Reading the interface between a minibinder and a PaaI family thioesterase

A phenylalanine near the N terminus of the target, a PaaI family thioesterase from Actinomycetota, sits beside a tryptophan and presents its aromatic ring to a 64-residue minibinder. All structures and binding outcomes described here are computed, and none is an experimental measurement.

Target sequence: MTFWENFLDDAVAGVGTPPPMVTALRLPRIAGWEPGRVWGDWELDKDMFHAGGSVFGGYLAALADSFTGLAMSSVLTDEEFFTTSDLRVAYFRPVTTDLHIVAEVLNRGRRQAHVEATFVDDRDKVACKATATQVILPMSEAQGGSNGEKA

Starting binder: QDYRRLTEEEMFEYAERQFERYARRRAEKNGGKDGKPSPEEKRRFLQMMFYMQGLEFPEELAAQ

Folding the sequences together gives this model.
Amino acid sequence: MTFWENFLDDAVAGVGTPPPMVTALRLPRIAGWEPGRVWGDWELDKDMFHAGGSVFGGYLAALADSFTGLAMSSVLTDEEFFTTSDLRVAYFRPVTTDLHIVAEVLNRGRRQAHVEATFVDDRDKVACKATATQVILPMSEAQGGSNGEKA
Amino acid sequence: QDYRRLTEEEMFEYAERQFERYARRRAEKNGGKDGKPSPEEKRRFLQMMFYMQGLEFPEELAAQ
Repeated sequence: MTFWENFLDDAVAGVGTPPPMVTALRLPRIAGWEPGRVWGDWELDKDMFHAGGSVFGGYLAALADSFTGLAMSSVLTDEEFFTTSDLRVAYFRPVTTDLHIVAEVLNRGRRQAHVEATFVDDRDKVACKATATQVILPMSEAQGGSNGEKA
Repeated sequence: QDYRRLTEEEMFEYAERQFERYARRRAEKNGGKDGKPSPEEKRRFLQMMFYMQGLEFPEELAAQ
């Protein structure tokens, strides 16, 4: 069992102290994880609406950043951490419902990984997709350079 | 939200409790074949606990 596996088990159970941004952004608990994959549900929160009456795209990006980071964590060793170098979100449809979110590691090399998140609405339509490029770094570099990029 | 921020000492004590919980889980998994975490593994776990909170690791507390 690694630090990361223990962290993900705690995230599913809703125990411990999450990273500060989880509370600040009202991010959901994940429902489950396996190596290379995490999934969960986001209950509609109208506080996240923009003026047009659907979920703010920046909030969907925050959900994507969280889920892709958790998926990345599922494939790290105790000697590794990651930072996100690029996050792209494609918005296909307005979001006005609960979401089911799945993040999957598409590829993990030695120094980089590519992770995708898919957001499905309550009509089973893909509302948006995100891709993240994540840089894998040795744990010895965790001090002095990284600002909460792990989830 | 009425969450109180922990002091550095409170966070360190919390992180140590989380390490003890992790060590028990690790010992139970795979029939305990992973063994006890080493002092180096403990230090790394504690460092990561602080990193995940956006906090610098308190070298002075860890040296005690």

That phenylalanine is target F3, contacted by F45, M48, M49 and M52 of binder helix 2. Binder helix 1 meets target M1, N6, D10 and T17. Each trial alters the running best, initially the starting binder, and its swaps are carried forward only if they bring a predicted gain.

Trial 1. What does Y22Q + F57Y do? Prediction: a large loss. In helix 1, binder Y22 lies against target M1, T2 and N6 and hydrogen-bonds to the M1 backbone, while binder loop residue F57 has no stable contact. Losing the tyrosine ring is the likelier cause, but the swaps are not separated and the variant cannot be placed reliably.

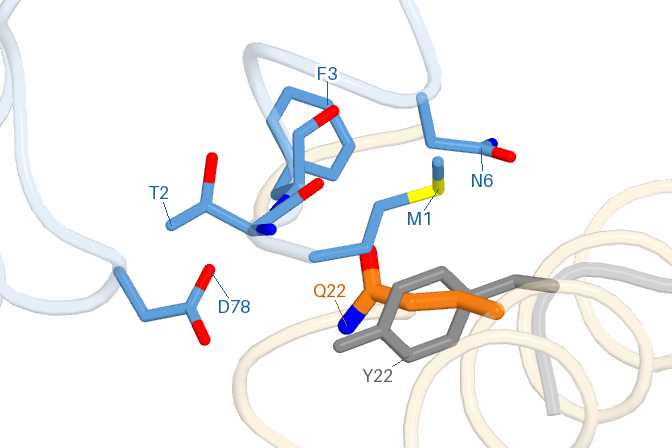
Y22Q is shown near target M1, T2 and N6, with the old side chain gray, the new one orange and target residues blue. The close-ups each come from a single predicted structure, whose polar contacts are dashed; some don't hold up in repeat predictions, and the text doesn't count them.

Trial 2. How does R44T + Q53V fare? Prediction: it strongly destabilizes the complex. In helix 2, binder R44 touches target M139, and binder Q53 hydrogen-bonds to the backbone of target T17 and P18. Both replacements are short and beta-branched, which may cost reach and helix stability, but no dependable structure supports either explanation.

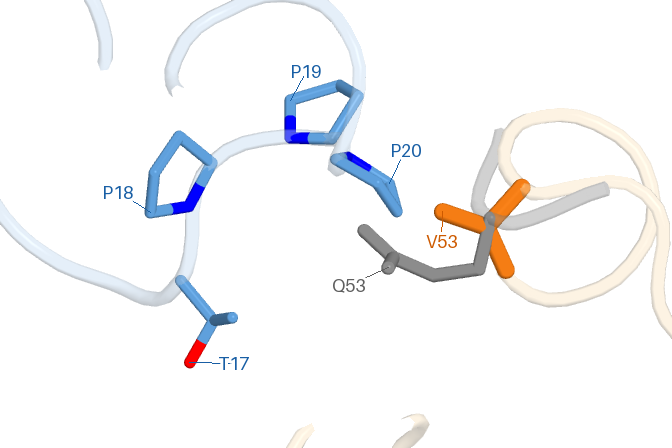
Q53V is shown with target T17, P18, P19 and P20.

Trial 3. What about Q53H alone? Prediction: little change. Histidine gives up the backbone hydrogen bonds and rests against target P19 and P20, while binder Y14 adds contact with target G16. The new packing may offset the lost bonds.

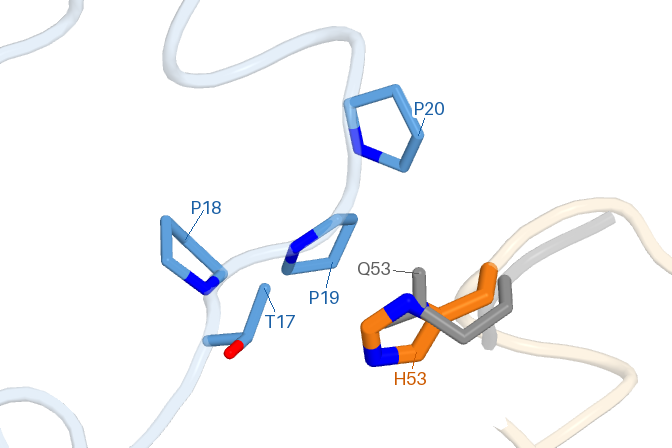
Q53H is shown beside target T17 through P20.

Trial 4. What follows from E16Q + Q47M? Prediction: binding stays about the same. Binder position 16, in helix 1, has no lasting contact with either side chain. In helix 2, Q47 only grazes target Q143 and methionine finds no steady partner, so little appears to be at stake.

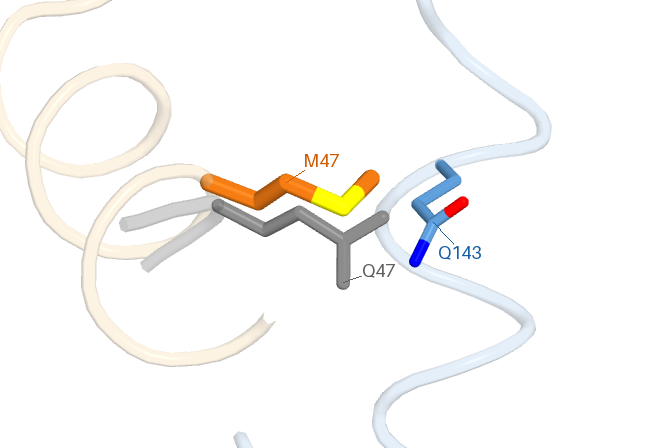
Q47M is shown with target Q143.

Trial 5. How does the complex respond to Q47N + M52W? Prediction: the effect is strongly negative. Binder N47 gains a hydrogen bond to the target A142 backbone, and W52 meets target F3, W4 and F7 as methionine does. However, binder M49 loses target F3, and binder Q53 loses its bond to target T17. The bulky indole may displace its neighbours, though the asparagine could also contribute.

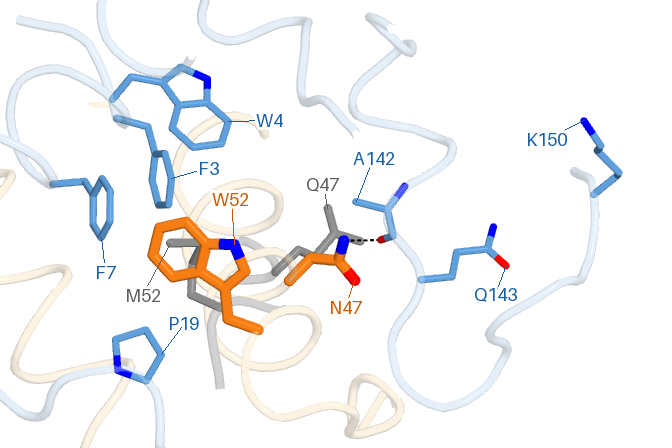
Q47N + M52W is shown with target F3, W4, F7 and A142.

Trial 6. What does Y3P do in the binder's N-terminal loop? Prediction: it improves binding. Tyrosine has no persistent contact, whereas proline settles against target T17 and may also stiffen the loop. Although binder Y51 loses contact with target F81, Y3P joins the running best.

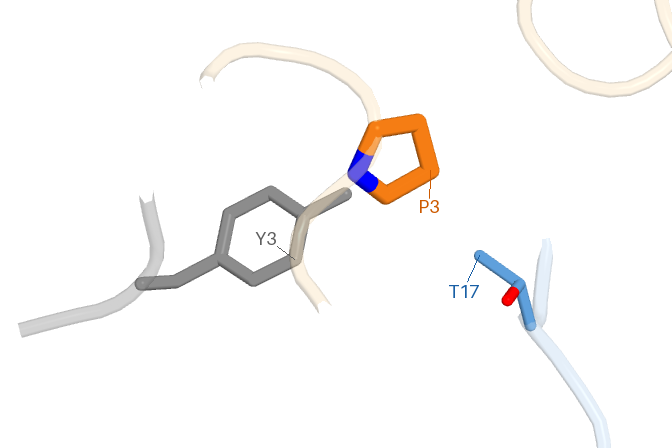
Y3P is shown near target T17, with the old binder overlaid on the new pose.

Trial 7. What comes of M48H + Y51L in helix 2? Prediction: the pair stabilizes the complex. Histidine keeps methionine's contacts with target F3, W4 and M139 and adds a hydrogen bond to the target D78 backbone. Leucine gives up tyrosine's bond to the target G148 backbone but extends its packing from target A142 to F81 and M139. Binder R44 also gains target D78 and E79, and binder M52 gains target P19. Both new side chains plausibly suit a hydrophobic patch with a polar rim, though neither can be credited alone. Both are carried forward.

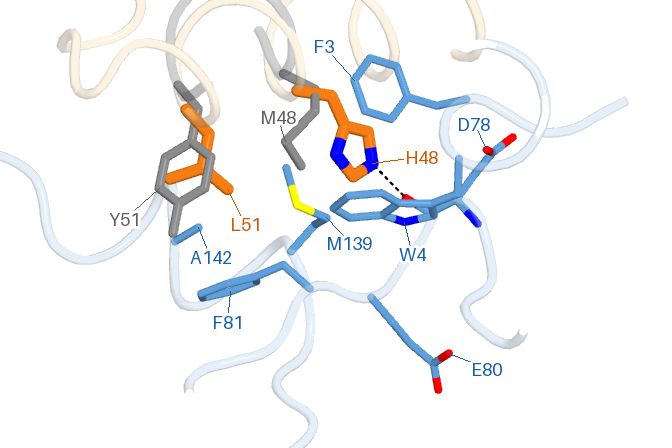
M48H + Y51L is shown with target F3, W4, D78, F81, M139 and A142.

Trial 8. How does M49L + L51F compare? Prediction: it impairs binding. Binder L49 only brushes target F3, where methionine sits firmly. Binder F51 keeps leucine's partners, but contacts with target T2 and P19 lapse elsewhere. Shorter reach at 49 or extra bulk at 51 could be responsible.

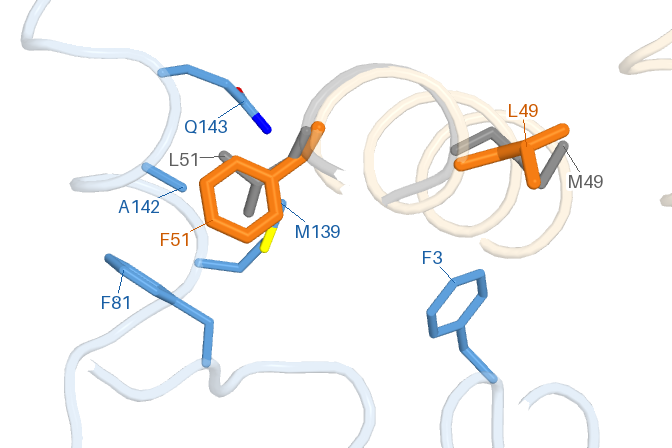
M49L + L51F is shown with target F3, F81, M139 and A142.

Trial 9. What is the effect of R4S? Prediction: essentially neutral. Serine drops the contact between the binder's loop arginine and target P20, suggesting that this contact contributes little.

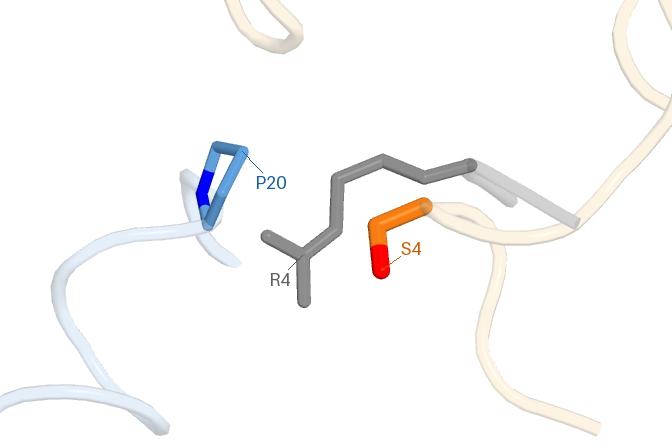
R4S is shown beside target P20.

Trial 10. What happens with H48R? Prediction: a large loss. Arginine still touches target F3 and M139 and bonds to the D78 backbone, but it leaves target W4. Binder R44 also loses target D78 and E79. A long, charged side chain probably fits against the tryptophan less well than a compact ring, and it may repel nearby R44.

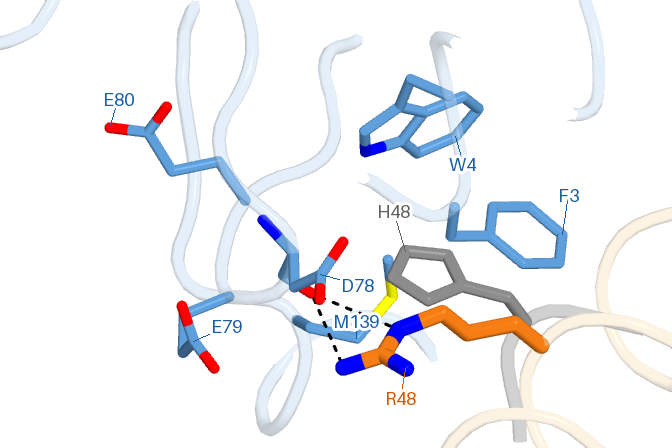
H48R is shown with target F3, W4, D78, E79 and M139.

Trial 11. How does R4S + M52L fare? Prediction: no appreciable change. Serine again releases target P20, while leucine keeps target F3, W4 and F7 and loses P19. Since R4S is neutral alone, leucine seems an adequate substitute against this aromatic cluster.

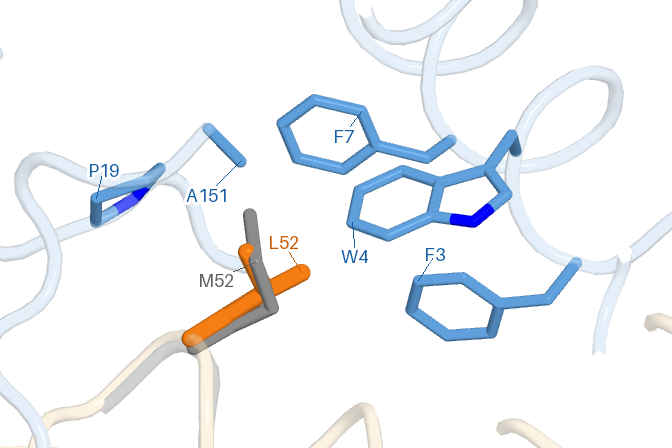
M52L is shown with target F3, W4, F7 and P19.

Trial 12. What does E56A do? Prediction: affinity stays about level. This binder loop residue skims target S146 as glutamate and target Q143 and G145 as alanine, so its charge appears unimportant.

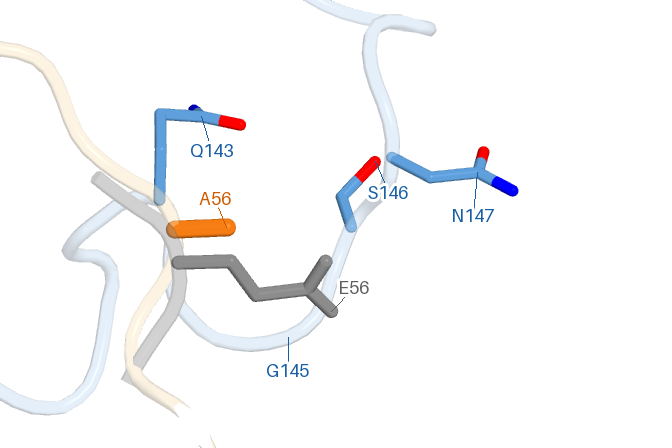
E56A is shown near target Q143, G145 and S146.

Trial 13. What follows from H48Y + E56M? Prediction: the pair reduces affinity. Tyrosine retains histidine's contacts and adds hydrogen bonds to target W4 and the backbone of target T77 and E80. Binder M56 hardly reaches target Q143, and binder M52 loses target P19. The contacts do not readily explain the loss, although accommodating the larger ring may carry a cost.

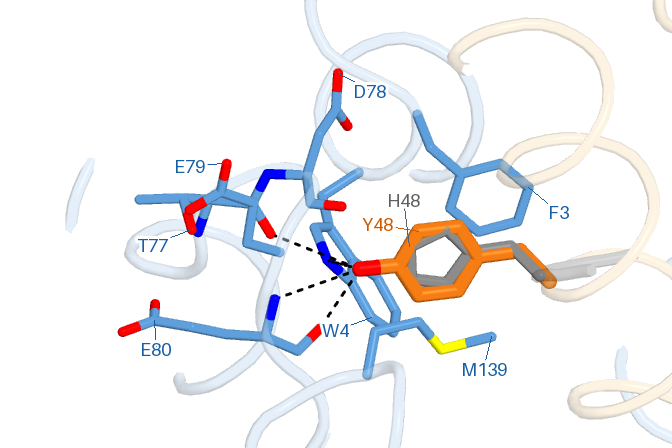
H48Y is shown with target F3, W4, T77, D78, E80 and M139.

Trial 14. What about H48F + M52V? Prediction: the effect is negative. Phenylalanine lies against target F3, W4 and F7, but it leaves M139 and cannot hydrogen-bond to D78. Valine retains only target F7, and binder R44 loses target D78 and E79. Either the missing polar bond or the thinner packing at 52 could matter.

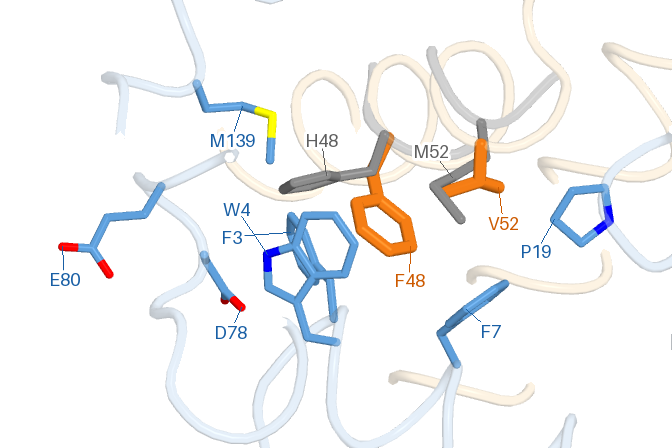
H48F + M52V is shown with target F3, W4, F7, D78 and M139.

Trial 15. How does R25K in helix 1 compare? Prediction: binding is about unchanged. Lysine preserves the packing with target M1, the hydrogen bond to N6 and the salt bridge with D10, so either long, positive side chain seems to serve.

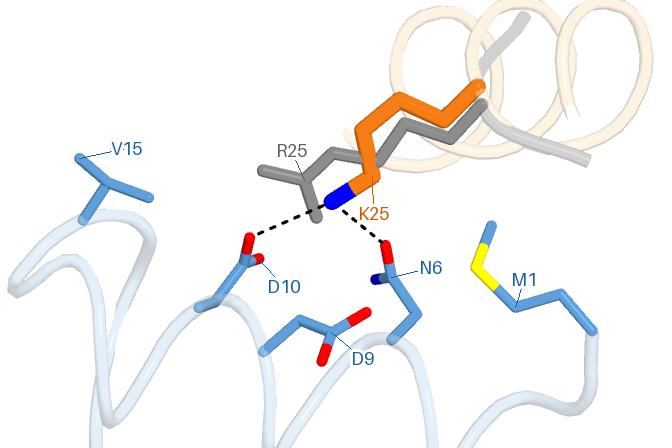
R25K is shown with target M1, N6 and D10.

Trial 16. What comes of R21H + Q47T? Prediction: it greatly impairs binding. In helix 1, histidine loses binder R21's salt bridge with target D10 and finds no replacement. Threonine packs against target M139 and Q143, where glutamine only grazes M139. The broken salt bridge is the likelier cause, but a beta-branched residue in helix 2 may share the blame.

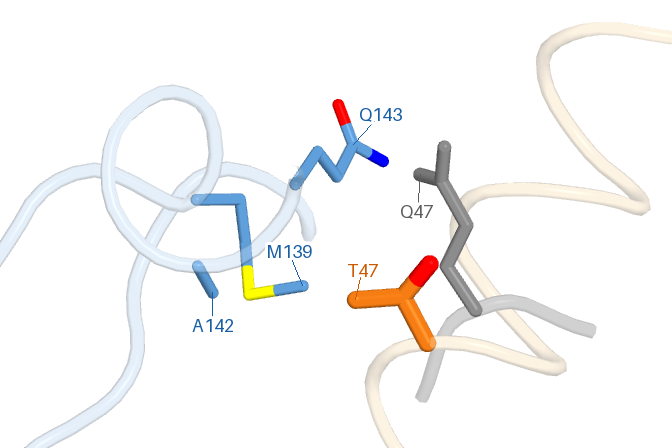
Q47T is shown with target M139, A142 and Q143.

Trial 17. What is the effect of R26K? Prediction: neutral. This helix 1 position goes from a glancing touch to fuller contact with target M1, apparently too small a difference to matter.

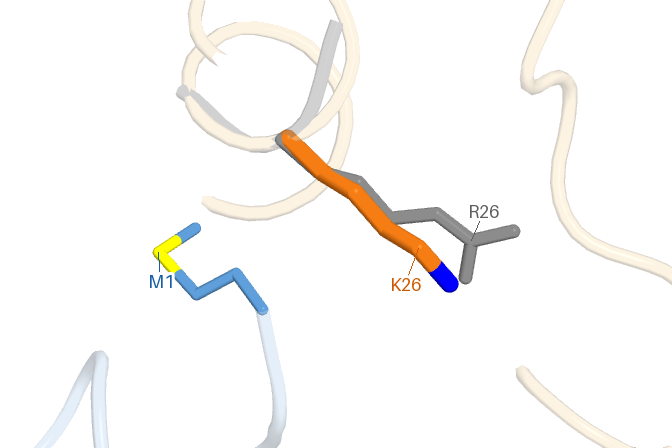
R26K is shown beside target M1.

The overall best design carries Y3P + M48H + Y51L, with a confidently modelled interface and a large predicted gain over the start.

Final binder: QDPRRLTEEEMFEYAERQFERYARRRAEKNGGKDGKPSPEEKRRFLQHMFLMQGLEFPEELAAQ

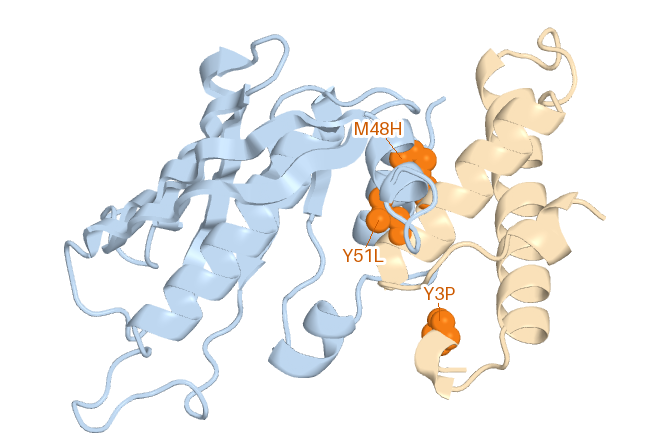
The whole final complex is shown with the target pale blue, the binder pale orange and the side chains of Y3P + M48H + Y51L as orange spheres.

The predictions favor a binder whose helix 2 covers target F3, W4 and F7, using F45, M49 and a medium-sized hydrophobic residue, methionine or leucine, at 52. They favor histidine at binder position 48, packing against target W4 while bonding to the D78 backbone, together with leucine at 51 against target F81, M139 and A142.

Around this core, the favored design places binder P3 and Y14 against target T17, and binder Y22 against the target's N terminus. Binder R21 and an arginine or lysine at 25 pair with target D10, binder R44 pairs with target E79, and glutamine or histidine at 53 meets the target's proline-rich loop. Binder positions 4, 16, 26 and 56 each tolerate a substitution.

The clearest thing to avoid is arginine at binder position 48. Paired swaps also suggest caution with larger rings at 48 or 51, tryptophan or valine at 52, leucine at 49, and replacing R21, Y22 or R44. Extra hydrogen bonds alone do not ensure a predicted gain.